How do you grip a surface crowded with lysines and arginines? Their charged tips invite salt bridges, but they are flexible and well solvated, while their aliphatic stems and the nearby leucines and valines offer a different kind of contact. That is the problem at this site on the ribonuclease P protein component from a Thermotogaceae bacterium. All structures here, and every gain, loss or tie, are computed estimates rather than measurements.

Target: MKKHAFPKTQRLSKDSEFVQVLRRGKSIETPYFVLLYLENPYGNDRIGISVKKKFGNAVKRNRLKRWVREVFRTRGRRGKETGGAHFDMIILPRKKLSSRFEEMTFGEIAKPILECFEKVDRIARARDDAAHPILSE

Starting nanobody (VHH): QVQLVESGGGLVQAGDSLRLSCAASGRLYEILYMGWFRQAPGKERERVASISRSGDSIDYADSVKGRFTISRDNAKRTLYLQMNTLKPEDTAVYYCAAKDYDNDLYWGQGTQVTVSS

Predicted structure:
Amino acid sequence: MKKHAFPKTQRLSKDSEFVQVLRRGKSIETPYFVLLYLENPYGNDRIGISVKKKFGNAVKRNRLKRWVREVFRTRGRRGKETGGAHFDMIILPRKKLSSRFEEMTFGEIAKPILECFEKVDRIARARDDAAHPILSE
Amino acid sequence: QVQLVESGGGLVQAGDSLRLSCAASGRLYEILYMGWFRQAPGKERERVASISRSGDSIDYADSVKGRFTISRDNAKRTLYLQMNTLKPEDTAVYYCAAKDYDNDLYWGQGTQVTVSS
């Protein structure tokens, strides 16, 4: 079975960049997650994950991180690749998720994770519509 | 975790302006909303104004709409409440509040505003 690595170009890993999203990022709230986002000049979205120790043990926290990265890596992005703003993002699980997480499958958690990314994509599209009108209309 | 300290309260006359400040420290990057509440003697604490982390969502109580302005300076980690056209009914202890992404609330100790006629 082929190993799926989390590409370095999609990873928000430098401490200074992570801190900038934490300090300056805007927020999107969902029942299970908060997503912080900050526009970047790099031509692609990047994701970081912050999970508090109180969320669960290391196995639980690492499983959630892996699942977030997998949803991020495999999300549909065709419309976004034709243009639009790109973001550095940090996803933060809320304590409401921690009480349910052990009983959820990947499929069940993938939906609320994807909702976060779809909300950011709608923000990027709204900016593109204002600056770059749709030609096919 | 999050500490909030209000300042700028005092005794003023009706029609005057005051600007309240709230200095914030601690784990501020977890804070999604900040706001001002007030409590007059014998009354319940009420929301005056709130502002989201991004500044995109601002809400005011009807009684202060058009007279009060909430704002924040993220670089200075300070929340402001500009209070114009003050009325005796605005007399209260004013509290700074913050809510994190887990819905935990943090409160300052309050600053007294007294508006005399």

Numbering runs sequentially along each chain, without an antibody scheme. Initially, the binder's CDR1 lies across target L22, E29, V34 and K52, CDR2 meets the stretch from target L22 to K26, and CDR3 reaches target K52, R94 and K95. Each variant is built on and compared with the best design so far, which I call the template.

The sequence containing L28E/S54N is predicted to bind more tightly than the starting design. In CDR1, L28 has no steady partner, whereas E28 forms a salt bridge with target R23. In CDR2, N54 keeps the serine's packing on target K26 and adds a hydrogen bond to the backbone of target S27. The pose also shifts, and either edit could be responsible for the gain. Both enter the template.

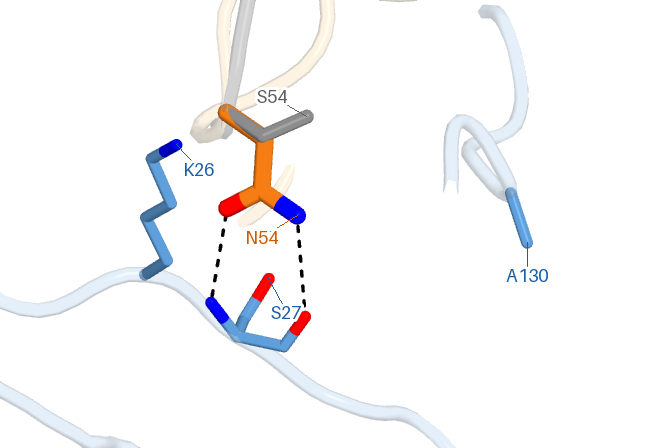
S54N near target K26 and S27, with the old binder laid onto the new pose; in close-ups the old side chain is gray, the new one orange and the target's residues blue. Dashes in these pictures mark polar contacts in a single prediction; some don't hold up in repeat predictions, and the text doesn't count them.

Predicted binding with E28R/D102G worsens sharply. R28 trades the salt bridge with target R23 for one with target D15 and packs against target F18 and L22. In CDR3, glycine gives up D102's salt bridge with target K52 and its hydrogen bonds to target K95. The binder repositions and loses other contacts, including its Y29 against target L22. Neither edit is kept.

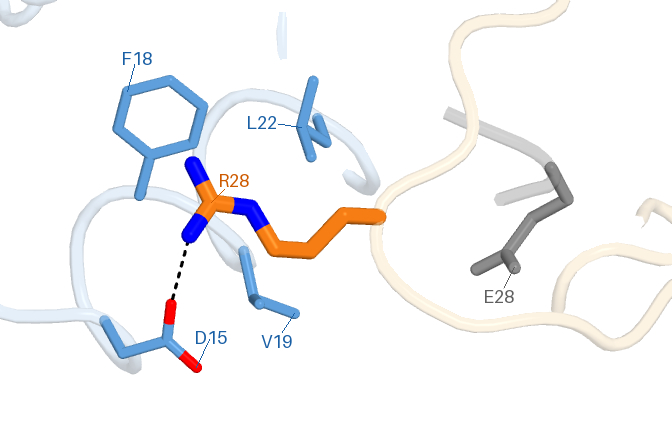
E28R with target D15, F18, V19 and L22, the old binder laid onto the new pose.

Carrying D102Y/D104A, the modelled complex appears more stable than the template. These CDR3 edits remove salt bridges to target K52 and K95, and A104 finds no steady partner. In a shifted pose, however, Y102 lies against target K52, K54, R94 and K95 and hydrogen-bonds to target S98. A broad ring may suit those long side chains better than a carboxylate does. Both edits are carried forward.

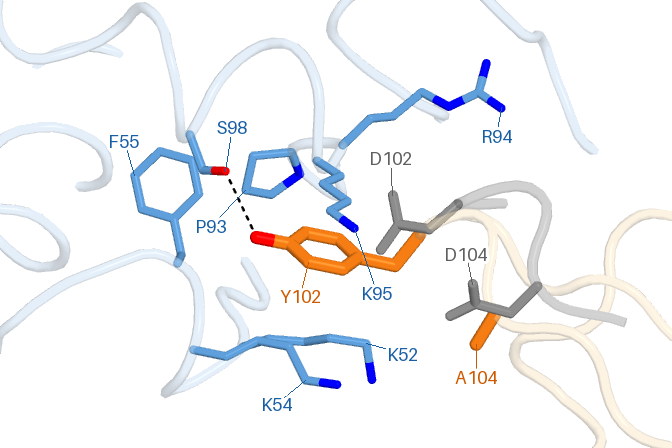
D102Y/D104A with target K52, K54, R94, K95 and S98.

With N54D included, the binder is expected to underperform the template. Aspartate preserves the asparagine's packing on target K26 and its hydrogen bonds to target S27, so the contacts do not explain the drop. One possibility is that the charge costs more to desolvate without earning a salt bridge. N54 stays.

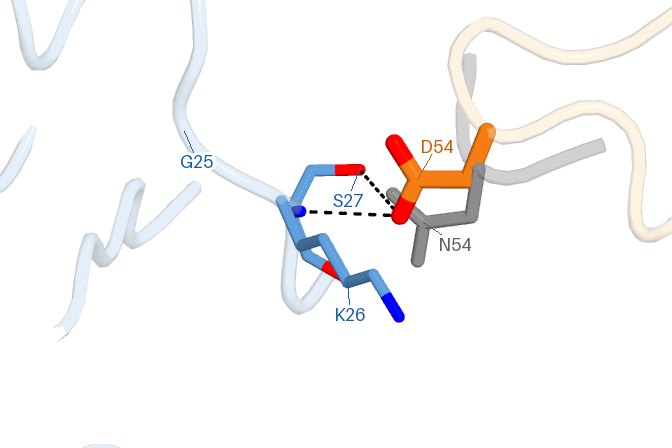
N54D beside target G25, K26 and S27.

With Y29F/Y101F in place, predicted binding is much weaker than for the template. Binder Y29 normally rests on target L22 and R23, while Y101 packs against target V34, K52, L92 and P93 and makes a backbone hydrogen bond to target R94. Only the hydroxyls are removed, yet the variant has no reliable pose, so I cannot say which matters or why. Both tyrosines remain.

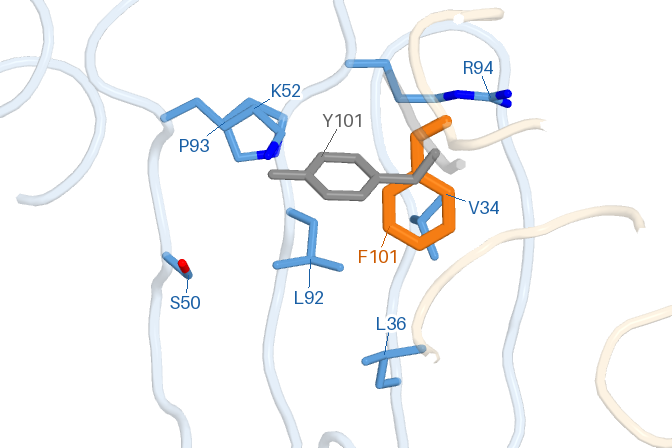
Y101F near target V34, K52, L92 and R94, with the variant laid onto the earlier design's pose.

The sequence containing Y102S is predicted to bind far more loosely. Serine keeps a hydroxyl but makes no lasting contact, giving up the packing on target K52, K54, R94 and K95 and the hydrogen bond to target S98. The pose moves too. This single edit suggests that the tyrosine's size and reach matter, and Y102 is retained.

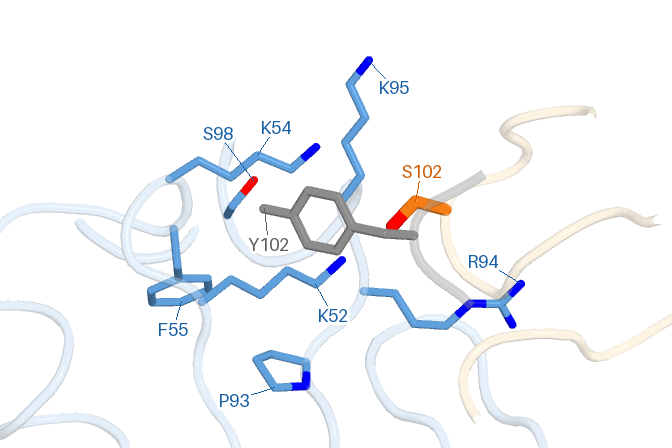
Y102S with target K52, K54, R94, K95 and S98.

Computed binding with R53P/Y101T worsens greatly. In the template, CDR2's R53 hydrogen-bonds to the backbone of target L22 and G25 and packs on target L36. Proline cannot donate those bonds, and threonine is much smaller than the ring at binder position 101. No dependable pose emerges to test either explanation, and the pair is dropped.

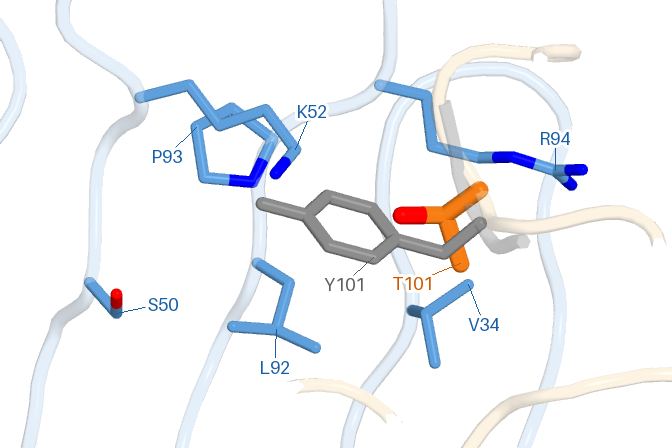
Y101T near target V34, K52, L92 and R94, with the variant laid onto the earlier design's pose.

Carrying R53G/Y101D, the complex is predicted to be far less stable than the template. Glycine removes the arginine side chain altogether, and aspartate puts a charge where the ring meets target V34 and L92. Both changes could plausibly hurt, but the binder's placement is too uncertain to apportion blame. The template is unchanged.

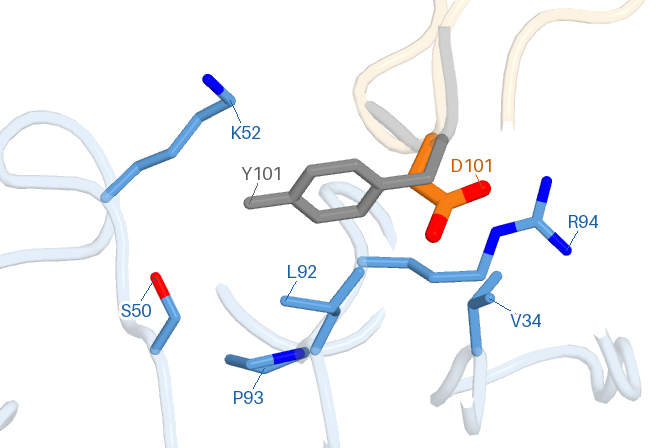
Y101D near target V34, K52, L92 and R94, with the variant laid onto the earlier design's pose.

As long as G26W/D100W is included, the binder is expected to fall far short of the template. G26 in CDR1 only grazes target R23, and D100 in CDR3 only grazes target K52. Tryptophans might crowd these edges or disturb the loops, though without a trustworthy pose that remains a guess. Neither is adopted.

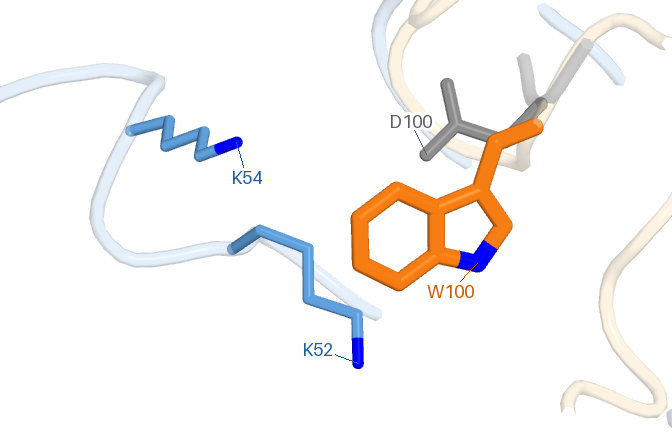
D100W near target K52 and K54.

With E30D/Y101M in place, modelled binding is much weaker than for the template. The edits shorten the CDR1 acid that pairs with target K52 and replace the ring on target V34 and L92 with a flexible chain. Again the pose is unresolved, and the pair is discarded. Every Y101 replacement so far has come with a second edit, so the case for tyrosine is suggestive only.

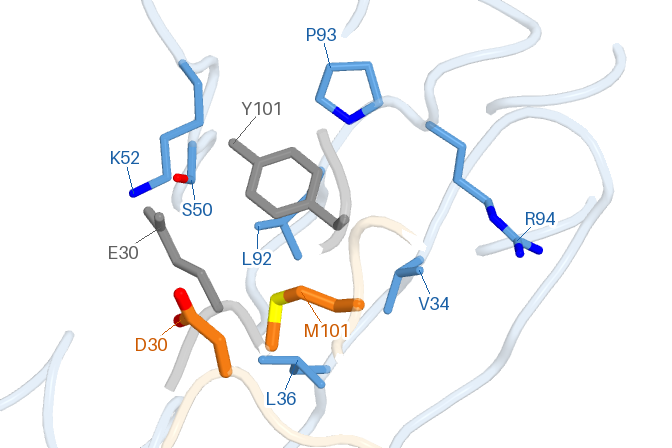
E30D/Y101M with target V34, L36, K52, L92 and R94.

The sequence containing N54D/Y102D is predicted to bind far more loosely. D54 still contacts target K26 and the backbone of S27. D102 recovers the salt bridge with target K52 and a hydrogen bond to the backbone of target K95, but lacks the tyrosine's broad packing and its bond to target S98. N54D is unfavorable alone, so the loss cannot all be assigned to Y102D. The template stands.

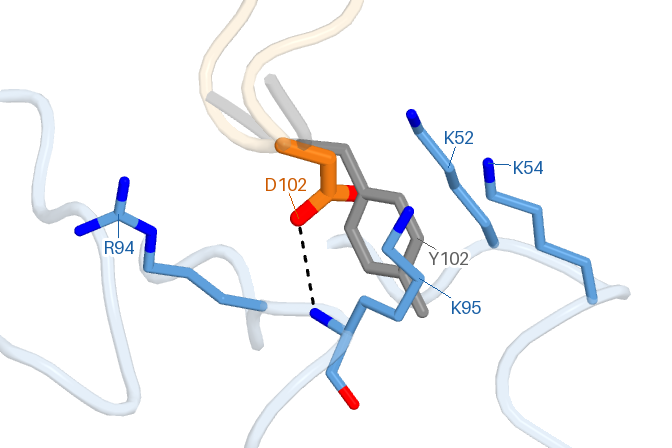
Y102D with target K52, K54, R94 and K95, the old binder laid onto the new pose.

Predicted binding with E30V improves. The binder gives up the glutamate's salt bridge with target K52, and valine packs on target L36 and L92 instead. Binder E28 also loses its salt bridge with target R23. The likely lesson is that covering these leucines with a compact nonpolar group is worth more than the ion pairs it displaces. V30 joins the template.

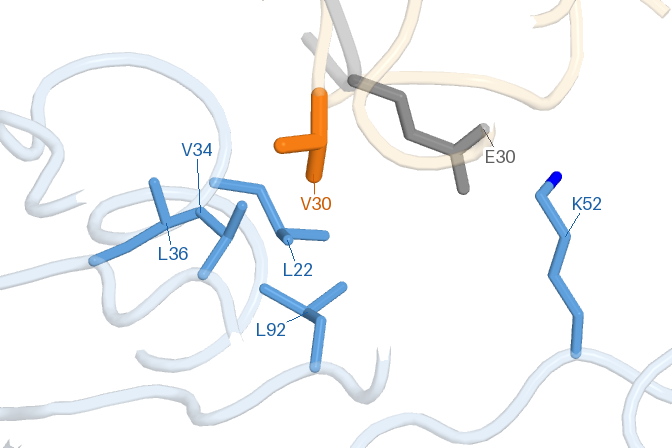
E30V among target L22, V34, L36, K52 and L92.

Carrying R53W, the modelled complex appears less stable than the template. Tryptophan packs against target L22, K26, S27 and L36 and keeps a hydrogen bond to the backbone of target G25. However, the arginine's bond to the backbone of target L22 disappears, as does binder Y101's backbone bond to target R94. Wider packing apparently fails to repay those losses, so R53 stays.

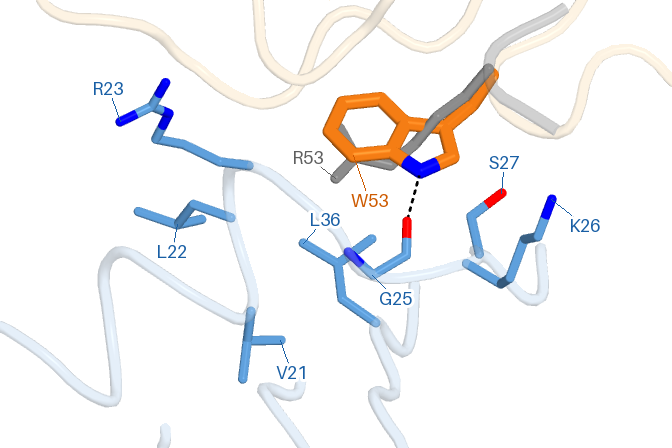
R53W with target L22, G25, K26, S27 and L36.

With R53M/Y102R included, the binder is expected to underperform the template by a wide margin. Methionine lacks the donors that R53 offers the target backbone, and R102 brings positive charge to where tyrosine meets target K52, R94 and K95. These are chemical inferences, since no convincing pose is found. Neither edit is carried forward.

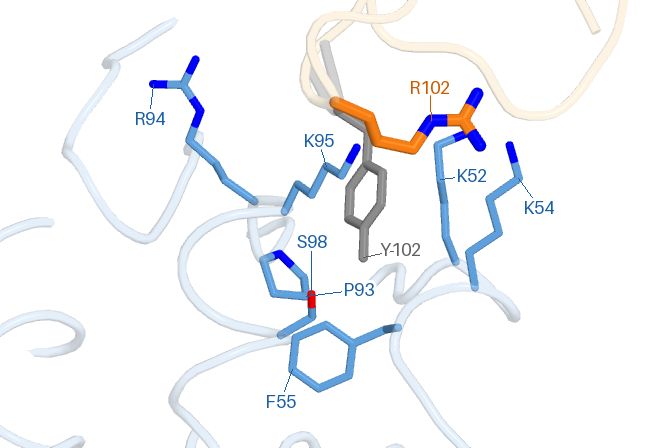
Y102R near target K52, K54, R94 and K95, with the variant laid onto the earlier design's pose.

With L32F in place, predicted binding is much weaker than for the template. This CDR1 position touches target E29 and V34 with either side chain. The damage shows up elsewhere: binder Y33 loses its packing and hydrogen bond with target E29, and binder Y101 loses its backbone bond to target R94. The ring may fit poorly enough to unsettle both loops. L32 is kept.

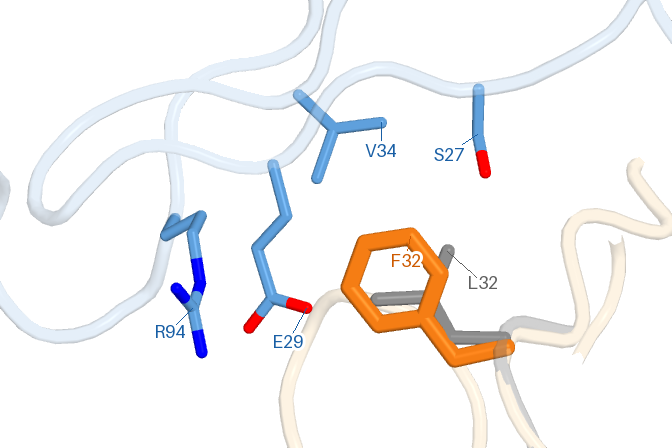
L32F with target S27, E29, V34 and R94.

The sequence containing Y102S, now on the V30 template, is predicted to bind more loosely. Serine again has no steady partner, forfeiting the packing on target K52, R94 and K95 and the hydrogen bond to target S98. The penalty is smaller than before, but its recurrence in a second background supports keeping tyrosine.

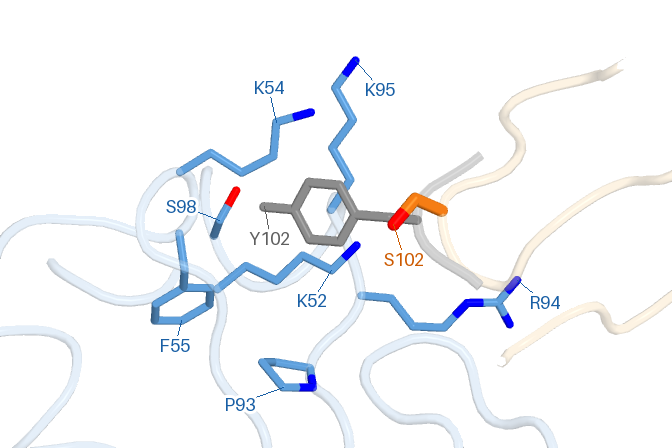
Y102S with target K52, R94, K95 and S98.

Computed binding with Y29I/Y33F holds about level. Binder I29 no longer packs on target L22 and R23, and F33 loses the hydrogen bond to target E29, barely reaching it. Meanwhile, binder E28 packs on target V19 and R23 and regains its salt bridge with R23, which may compensate. With no clear gain, the template keeps both tyrosines.

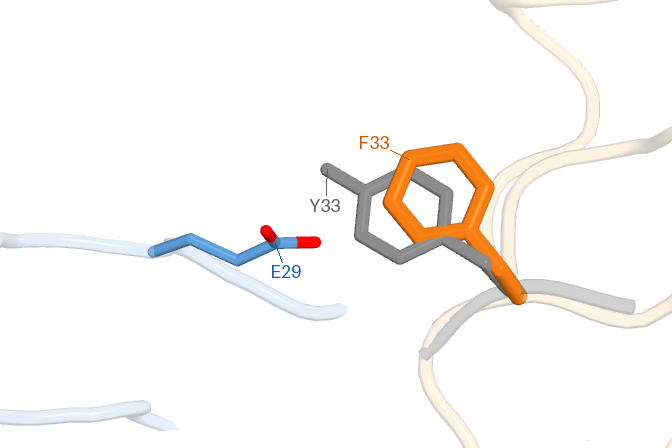
Y33F beside target E29.

Carrying L32I/N54Q, the complex is predicted to be far less stable than the template. I32 still packs on target E29 and V34, and Q54 reaches target K26 and S27, though it loses the hydrogen bond to the S27 side chain. As with L32F, binder Y33 comes away from target E29. That points toward the shape of residue 32, but the edits are not separated, and the previous variant tolerates losing much the same contact. Neither is kept.

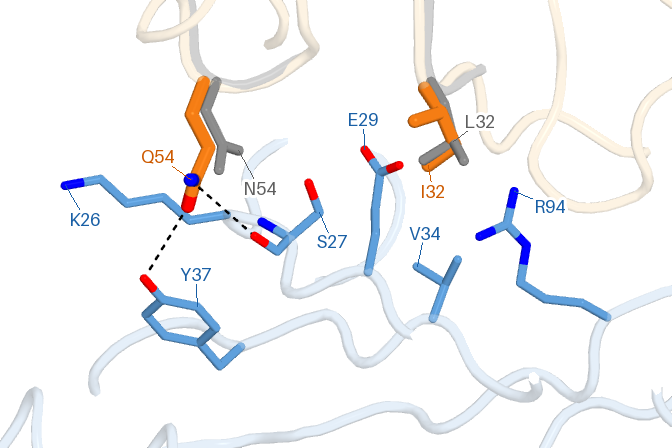
L32I/N54Q with target K26, S27, E29, V34 and R94.

The best design overall is L28E/E30V/S54N/D102Y/D104A, predicted to bind far better than the start and with a confidently modelled interface. In that model, binder E28 and D100 both form salt bridges with target K52, so E28's partner evidently varies between models.

Final sequence: QVQLVESGGGLVQAGDSLRLSCAASGREYVILYMGWFRQAPGKERERVASISRNGDSIDYADSVKGRFTISRDNAKRTLYLQMNTLKPEDTAVYYCAAKDYYNALYWGQGTQVTVSS

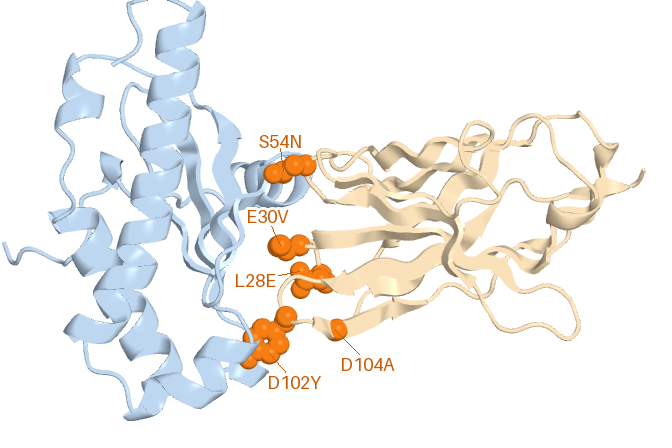
The whole final complex, with the target pale blue, the binder pale orange and the side chains that differ from the start as orange spheres.

For this target, the predictions favor close packing and well-placed hydrogen bonds over simply matching its positive charge. The clearest preferences, each backed by single edits, are a compact valine at binder 30 against target L36 and L92, leucine at 32 against target E29 and V34, arginine at 53 to bond with the backbone of target L22 and G25, neutral asparagine at 54 beside target S27, and tyrosine at 102 across target K52, R94 and K95. Tyrosine at 101 on target V34 and L92 also looks worth preserving, on less direct evidence, while binder 29 and 33 can tolerate at least one joint change. Acids at binder 28 and 100 can serve the nearby basic residues. The predictions argue against aromatic bulk at binder 32 or 53, a small side chain at 102, and acids at 30, 54 or 102 chosen merely because a lysine is close.